User: What surface does this minibinder cover? The target is a DUF192 domain-containing protein from a Gammaproteobacteria bacterium.

Target: MTAVNYKKSMKITEINISGYIINAEVADSPASHLQGLMNRTKLPWSSGMLFVYPTPYRISLWMKNTPIPLSVAFINNNRQIIHITDMQPKTTTIHRSPTPAKYALEVNEGWYDKYHIKAGDTVRFIRKMQ

Starting binder: MSEEEKKKEMEEAIKALIKVLKELIKEGKFESAAELYELGLFELKNYYGVSDEELEKIKEKIKEELKKQ

In silico complex, binder last:
């Protein structure tokens, strides 16, 4: 029962970081922020979730009910990565942006490391799908 | 989005927040519940632009719902 409301259409955006592409579902409302990637047992390597907030603030995320390991980049209003951290599945540890961020981008654990992406790198939103 | 749709969306977000708060309390994770509560209220206010008066009504609703556990 609980999963039915979470399957409503999610917008997809294409994100470029240092020439590498992530196709991200967009979470831009309080309900979608709370839902995140909960109950997802699989995430394609080049897919992710982009959390979007109306104003910059210290974004706080966790892995409650999230069974796959993720890495998150906190991104400021200037589209620069502030901080990247790994998040262990099914934990309620709070992972908080060290300074105000406008976005958070969750991807499979190891994605940022594989492509040598780090704090200070610029994120580019290529085209809004909707 | 119409005002009617915005209100329905906000009510669903509040219900979702309450559900997760109840789960945390049942699991004995009171610090996590307190953090979620504050973050959730902040986000509801900023996203939906509710007044301080409306926010107090939401707080009371949440308290009442948590007592039903």
């Amino acid at each position: 029962m609980t999963a039915v409301n979470y399957k409503k259409s999610m917008k997809i955006t294409e994100i470029n970081i240092s020439g590498y592409i992530i196709n991200a579902e967009v979470a831009d409302s309080p309900a979608s922020h709370l839902q995140g990637l909960m109950n997802r047992t699989k995430l394609p390597w080049s897919s992710g979730m982009l959390f979007v907030y109306p104003t910059p603030y210290r974004i706080s995320l966790w892995m409650k009910n999230t069974p796959i390991p993720l890495s998150v980049a906190f991104i400021n209003n200037n589209r620069q990565i502030i901080h990247i951290t790994d998040m262990q599945p099914k934990t309620t540890t709070i992972h908080r942006s060290p300074t105000p961020a406008k976005y958070a981008l969750e991807v499979n654990e190891g994605w940022y490391d594989k492509y040598h992406i780090k704090a200070g790198d610029t994120v580019r939103f290529i085209r809004k799908m909707q | 989005m119409s005002e009617e749709e915005k209100k329905k969306e906000m009510e669903e977000a509040i219900k979702a927040l309450i559900k997760v708060l109840k789960e945390l309390i049942k699991e004995g994770k009171f610090e996590s519940a307190a953090e979620l509560y504050e973050l959730g209220l902040f986000e509801l206010k900023n996203y939906y632009g509710v007044s301080d008066e409306e926010l107090e009504k939401i707080k009371e609703k949440i308290k009442e719902e948590l007592k039903k556990q």

Advisor: The binder's two helices cover a short target helix bearing Pro30, Ala31, His33 and Leu34, along with neighboring strand and loop residues, including Tyr53, Tyr57, Trp62 and Lys64. All structures and effects here come from prediction, with no binding measurements behind them. Each step mutates the incumbent, the best design so far, and is compared with it.

User: What does L36Y/F42M do in the binder's second helix?

Advisor: The pair is computed to be unfavorable. In the incumbent, Leu36 rests on the target's Trp62 and Phe42 on its Tyr57. The variant has no reliable placement, so neither mutation can be singled out.

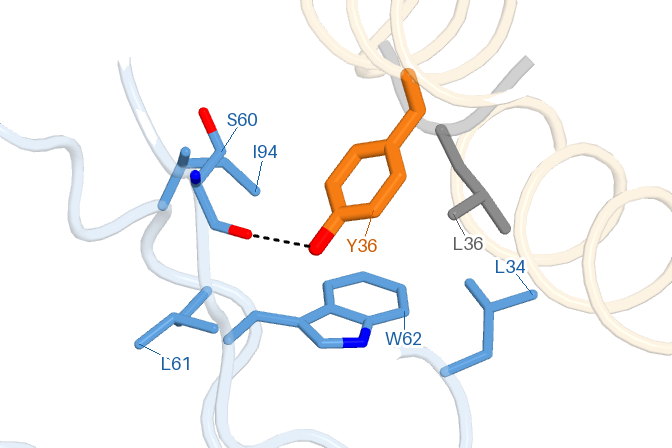
L36Y near the target's Leu34 and Trp62, with the old side chain gray, the new one orange and target residues blue. These views use one predicted model apiece and draw its polar contacts as dashes; the discussion ignores those that don't recur across predictions.

User: And L44D/Y48D?

Advisor: This step is computed to be strongly unfavorable. The binder's Tyr48 lies against the target's Pro30, which Leu44 grazes. No dependable pose emerges, but two carboxylates would plausibly be poor partners for a nonpolar proline ring.

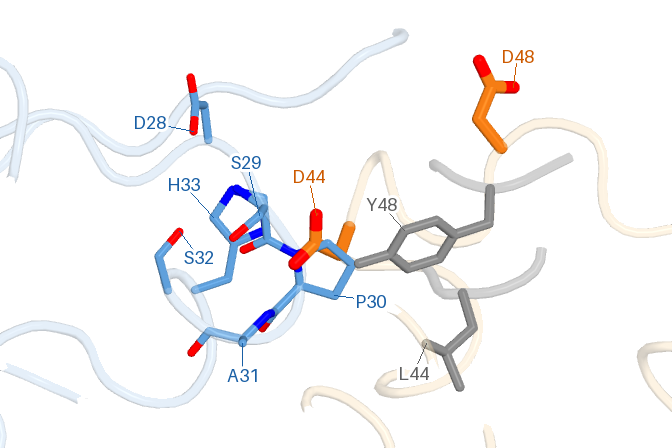
L44D/Y48D laid onto the earlier design's pose, near the target's Asp28, Pro30 and His33.

User: How about L36G?

Advisor: The computed effect is unfavorable, and the binder's position becomes uncertain. Glycine removes the side chain that meets the target's Trp62 and tends to loosen helices. Either could contribute.

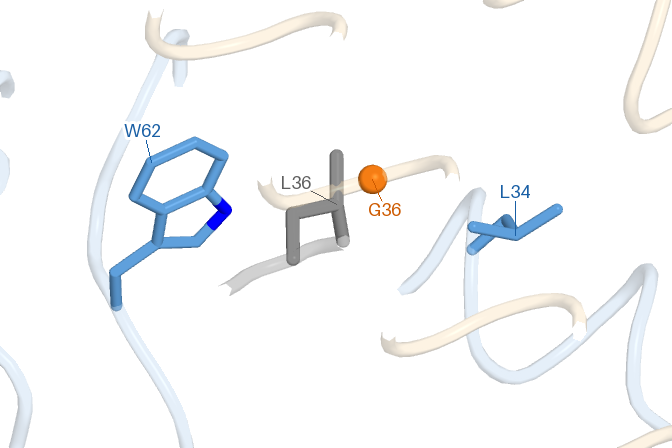
L36G beside the target's Leu34 and Trp62.

User: What comes of E35D/E43P?

Advisor: Together they are computed to be unfavorable, with no trustworthy pose. The binder's Glu35 only brushes the target, whereas Glu43 contacts the target's Pro30 and Tyr53 and hydrogen-bonds to its His33. Proline cannot make that bond and disrupts helices, so it is the likelier cause, though it is not tested alone.

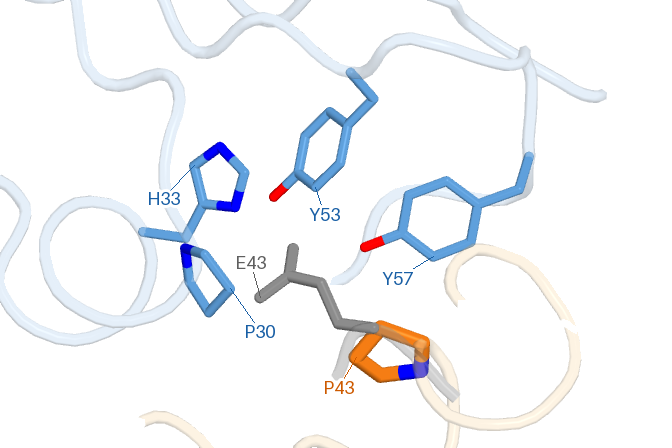
E43P among the target's Pro30, His33, Tyr53 and Tyr57.

User: What about L36F?

Advisor: Phenylalanine is computed to be unfavorable here, again without a settled pose. Although it is nonpolar like leucine, its rigid ring may fit poorly against the target's Trp62.

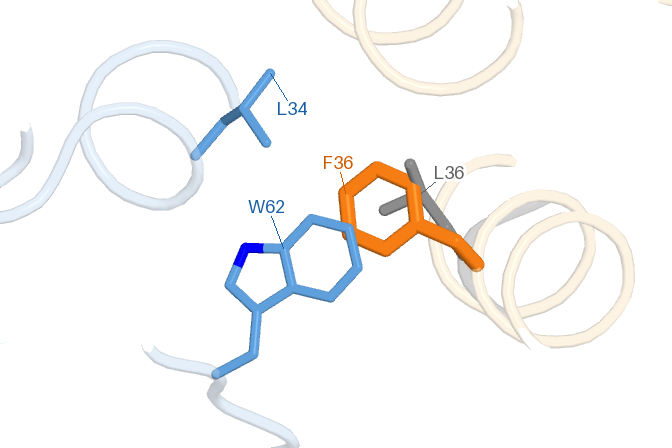
L36F with the target's Leu34 and Trp62.

User: What does A16L do in the first helix?

Advisor: It is computed to be strongly favorable and joins the incumbent. The binder's Ala16 hardly reaches the target's Leu34, while leucine packs against Val4, Leu34 and Gln35 of the target. The longer nonpolar side chain appears to fill space that alanine leaves empty.

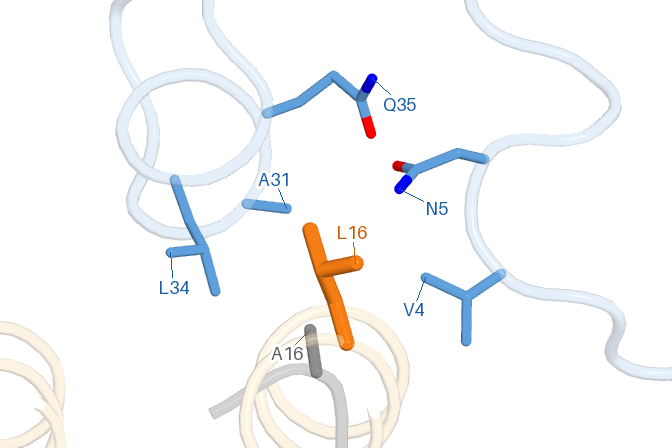
A16L facing the target's Val4, Ala31, Leu34 and Gln35.

User: Next, L36Y/L44I?

Advisor: That combination is computed to be unfavorable. The binder's Tyr36 keeps the contact with the target's Trp62 and adds its Leu34, but the binder's Val20 loses Leu34. Ile44, like leucine, only skims the target's Pro30. The ring may displace existing packing, though the isoleucine could share responsibility.

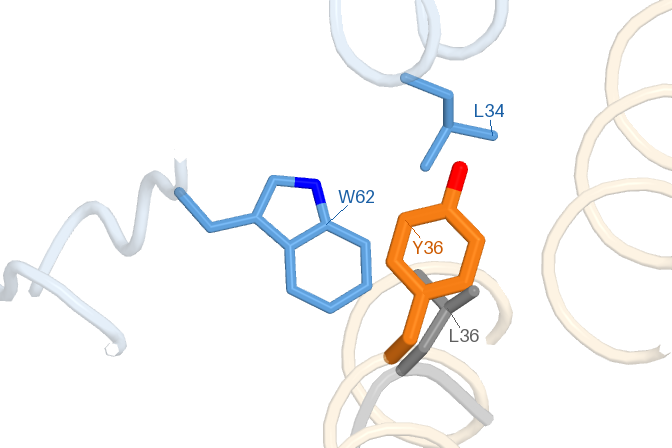
L36Y next to the target's Leu34 and Trp62.

User: And N46H?

Advisor: The mutation is computed to be unfavorable. The binder's Asn46 lightly touches the target's Pro54, Thr55 and Tyr57, and histidine holds no consistent contact. Losing so little hardly explains the result.

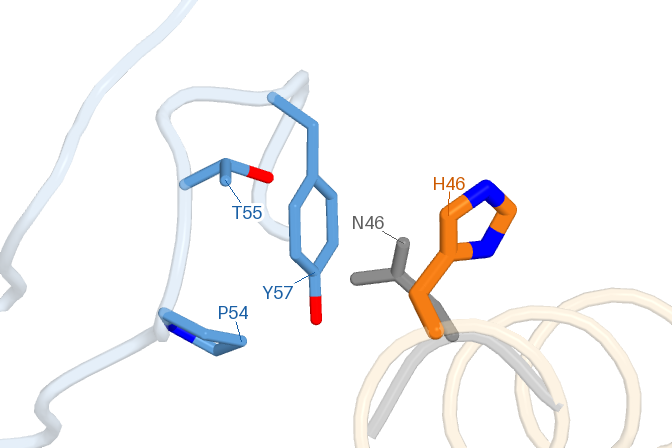
N46H near the target's Pro54, Thr55 and Tyr57.

User: How does L24M fare?

Advisor: Its computed effect is unfavorable. Methionine lies against the target's Trp62 and Lys64 just as leucine does, while the binder's Leu16 loses the target's Gln35. Branched leucine may hold the helix more firmly, but the contacts offer little evidence.

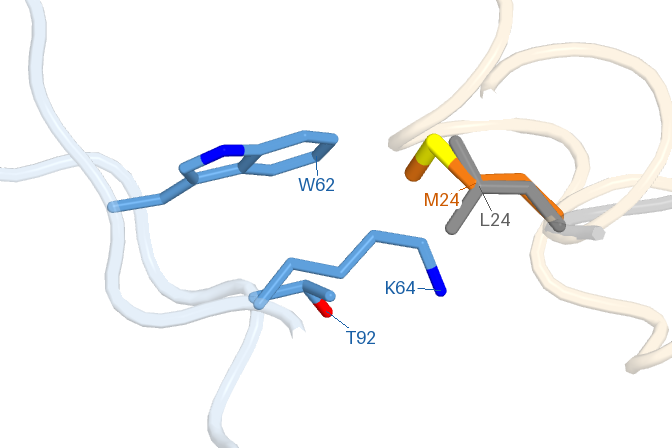
L24M by the target's Trp62, Lys64 and Thr92.

User: What happens with L16Q/L39Y?

Advisor: The pair is computed to be roughly neutral, so the incumbent stays. The binder's Gln16 gives up the target's Val4 and Gln35, keeps Leu34, and both touches Ala31 and hydrogen-bonds to its backbone. The binder's Tyr39 retains the target's Ser60, adding a hydrogen bond to its backbone and contact with Tyr57. Gains and losses may cancel.

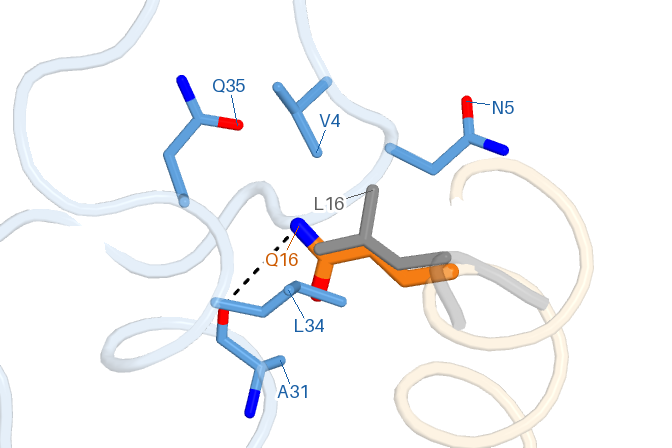
L16Q near the target's Val4, Ala31, Leu34 and Gln35.

User: And E9D/Y47W?

Advisor: This step is computed to be unfavorable, despite added contacts. The binder's Asp9 hydrogen-bonds to the target's Ser29 and Ala31 backbone, where glutamate scarcely touches. Trp47 extends onto the target's His33, Val52 and Tyr53 but lacks tyrosine's hydrogen bond to the Asp28 backbone. The binder's Val20 also leaves the target's Leu34, so the new contacts may come at the expense of fit elsewhere.

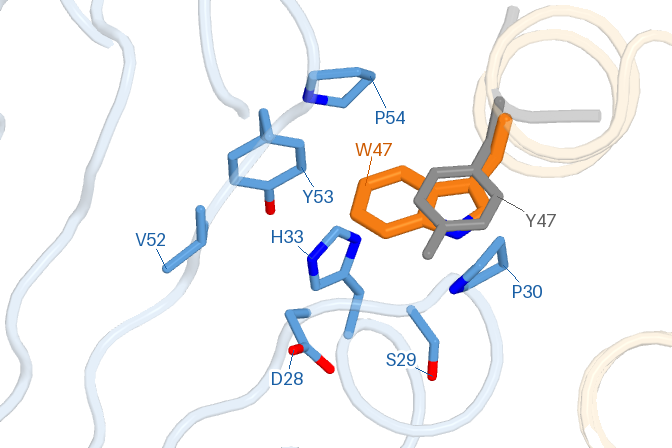
Y47W among the target's Asp28, Pro30, His33, Tyr53 and Pro54.

User: What about A13V?

Advisor: Valine is computed to be unfavorable. It adds the target's Pro30 to alanine's contact with Ala31, and the binder shifts. Hydrogen bonds form to the target's Thr92, but the binder's Leu16 loses the target's Gln35, and Val20 loses Leu34 and Lys64. The spot seems too tight for extra bulk.

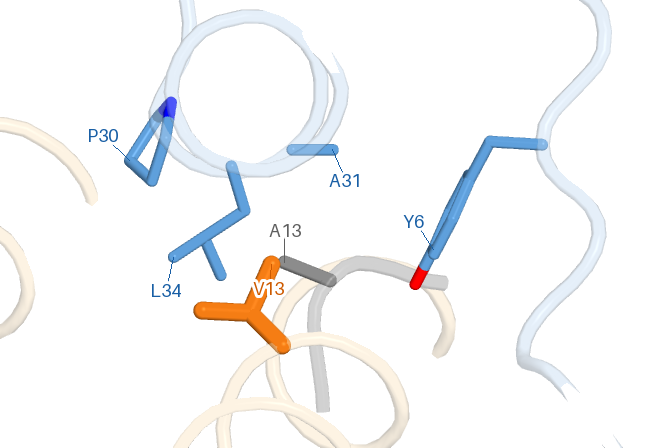
A13V against the target's Pro30, Ala31 and Leu34.

User: What does K29W do in the binder's loop?

Advisor: The computed effect is strongly unfavorable, leaving no credible pose. The binder's Lys29 merely grazes the target's Thr92, so its contacts do not account for such a drop.

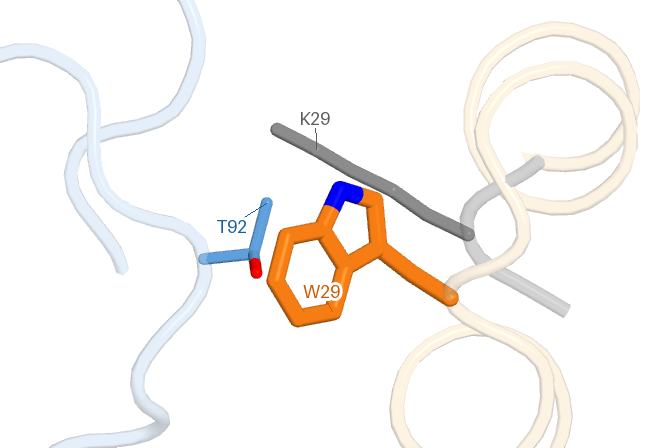
K29W near the target's Thr92.

User: How about F42D/E43L?

Advisor: These are computed to be strongly unfavorable together, and the binder cannot be placed reliably. The step removes the binder's Phe42 ring from the target's Tyr57, along with the carboxylate through which Glu43 now hydrogen-bonds to the target's His33 and Tyr57. This pair alone cannot show which loss matters more.

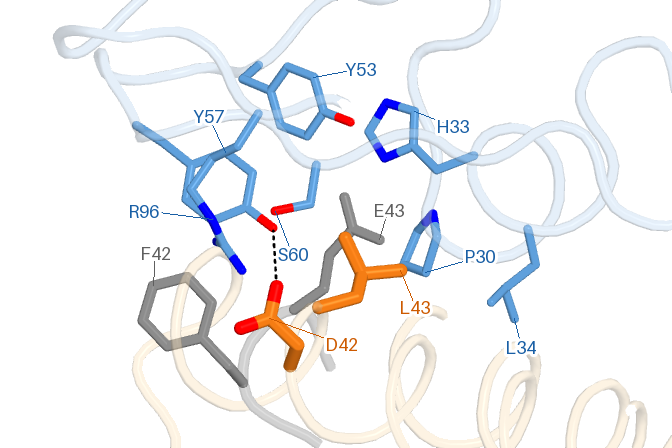
F42D/E43L near the target's His33, Tyr53 and Tyr57.

User: And E9Q/A13P?

Advisor: The outcome is computed to be unfavorable. The binder's Gln9 loses glutamate's faint touch on the target's Ser29. Pro13 meets the target's Pro30 as well as Ala31, and the binder's Val20 comes off the target's Leu34. The echo of A13V suggests crowding, and proline may also distort the helix.

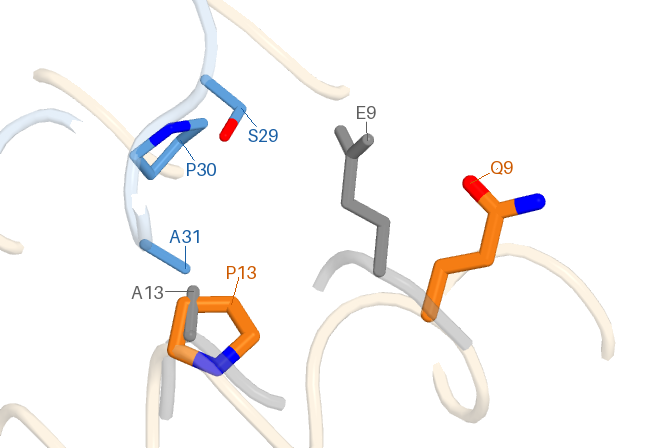
E9Q/A13P beside the target's Ser29, Pro30 and Ala31.

User: What comes of F42D/Y47F?

Advisor: The pair is computed to be favorable, and both mutations enter the incumbent. The binder's Asp42 replaces ring packing with a hydrogen bond to the target's Tyr57, while Glu43 now bonds to that residue through its backbone instead. The binder's Phe47 gives up the hydrogen bond to the target's Asp28 backbone but keeps its packing and adds His33.

Neither mutation is isolated. Still, Asp42 is evidently tolerated here, which points toward E43L as the trouble in F42D/E43L.

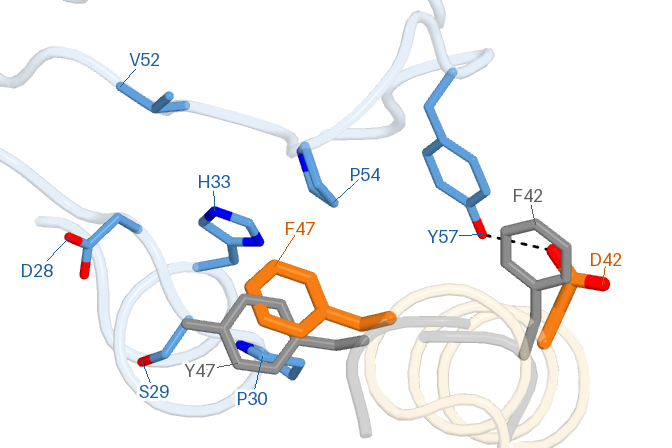
F42D/Y47F with the target's Asp28, Pro30, His33, Pro54 and Tyr57.

User: What about L36Q/N46M?

Advisor: This step is computed to be favorable, and both are carried forward. The binder's Gln36 stays against the target's Trp62, so a medium-sized side chain may matter more there than a nonpolar one. The binder's Met46 spreads across the target's Tyr53, Pro54 and Tyr57, where asparagine packs only on Tyr57.

The target's Tyr53 also gains a hydrogen bond from the binder's Glu43 and contact with Phe47, although Glu43's backbone bond to Tyr57 goes. Flexible methionine plausibly suits this cluster of rings, but the credit belongs to the pair.

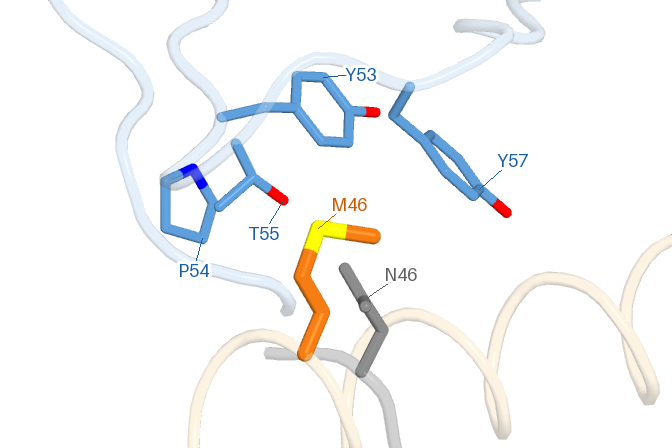
N46M over the target's Tyr53, Pro54, Thr55 and Tyr57.

User: And E43L/M46H?

Advisor: The two are computed to be unfavorable. The binder's Leu43 still packs on the target's Pro30 and Tyr53 and makes a backbone bond to Tyr57, but glutamate's hydrogen bonds to His33 and Tyr53 disappear. The binder's His46 leaves the target's Tyr53 and hydrogen-bonds to Thr55. The new bonds apparently do not compensate.

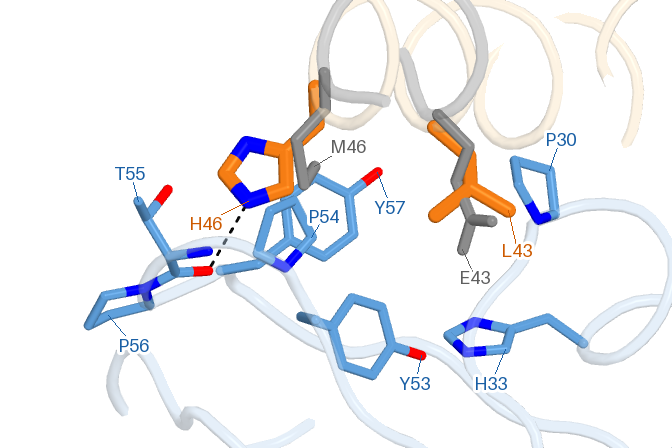
E43L/M46H near the target's His33, Tyr53, Thr55 and Tyr57.

User: Which design is best overall, and what does this target want?

Advisor: The best carries A16L/L36Q/F42D/N46M/Y47F. It is computed to be far more favorable than the start, with a confidently predicted interface.

Final binder: MSEEEKKKEMEEAIKLLIKVLKELIKEGKFESAAEQYELGLDELKMFYGVSDEELEKIKEKIKEELKKQ

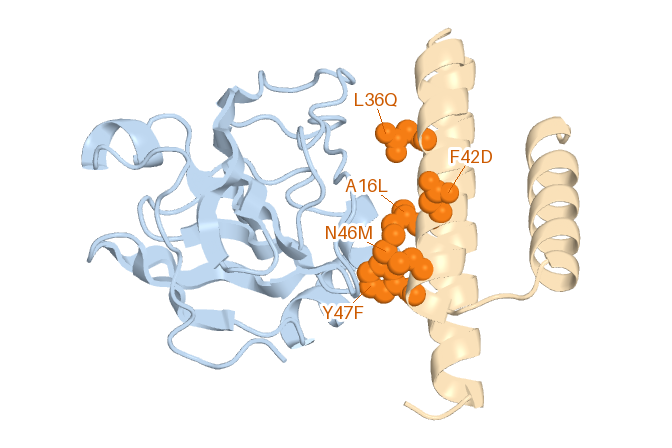
The final complex, with the target pale blue, the binder pale orange and side chains that differ from the start as orange spheres.

On the binder's first helix, the predictions favor small Ala13 against the target's Pro30 and Ala31, and a longer side chain at 16 reaching its Leu34. Leucine there is the only isolated gain, though glutamine is tolerated alongside Tyr39. The binder's Val20 and Leu24 cover the target's Trp62 and Lys64, and Glu23 and Glu27 form salt bridges with that lysine.

On the second helix, they favor medium-sized glutamine or leucine at 36 against the target's Trp62, and Glu43 hydrogen-bonded to its His33 and Tyr53. The binder's Asp42 bonds to the target's Tyr57, Met46 covers Tyr53 and Pro54, and aromatic Phe47 and Tyr48 lie on Pro30. Much of this evidence comes from paired mutations.

In the binder, the predictions argue against extra bulk at 13, methionine at 24, tryptophan at 29, glycine or rings at 36, histidine at 46, aspartates at both 44 and 48, and probably helix prolines or any loss of Glu43. Added contacts tend not to help when they disturb existing packing on the target's Leu34.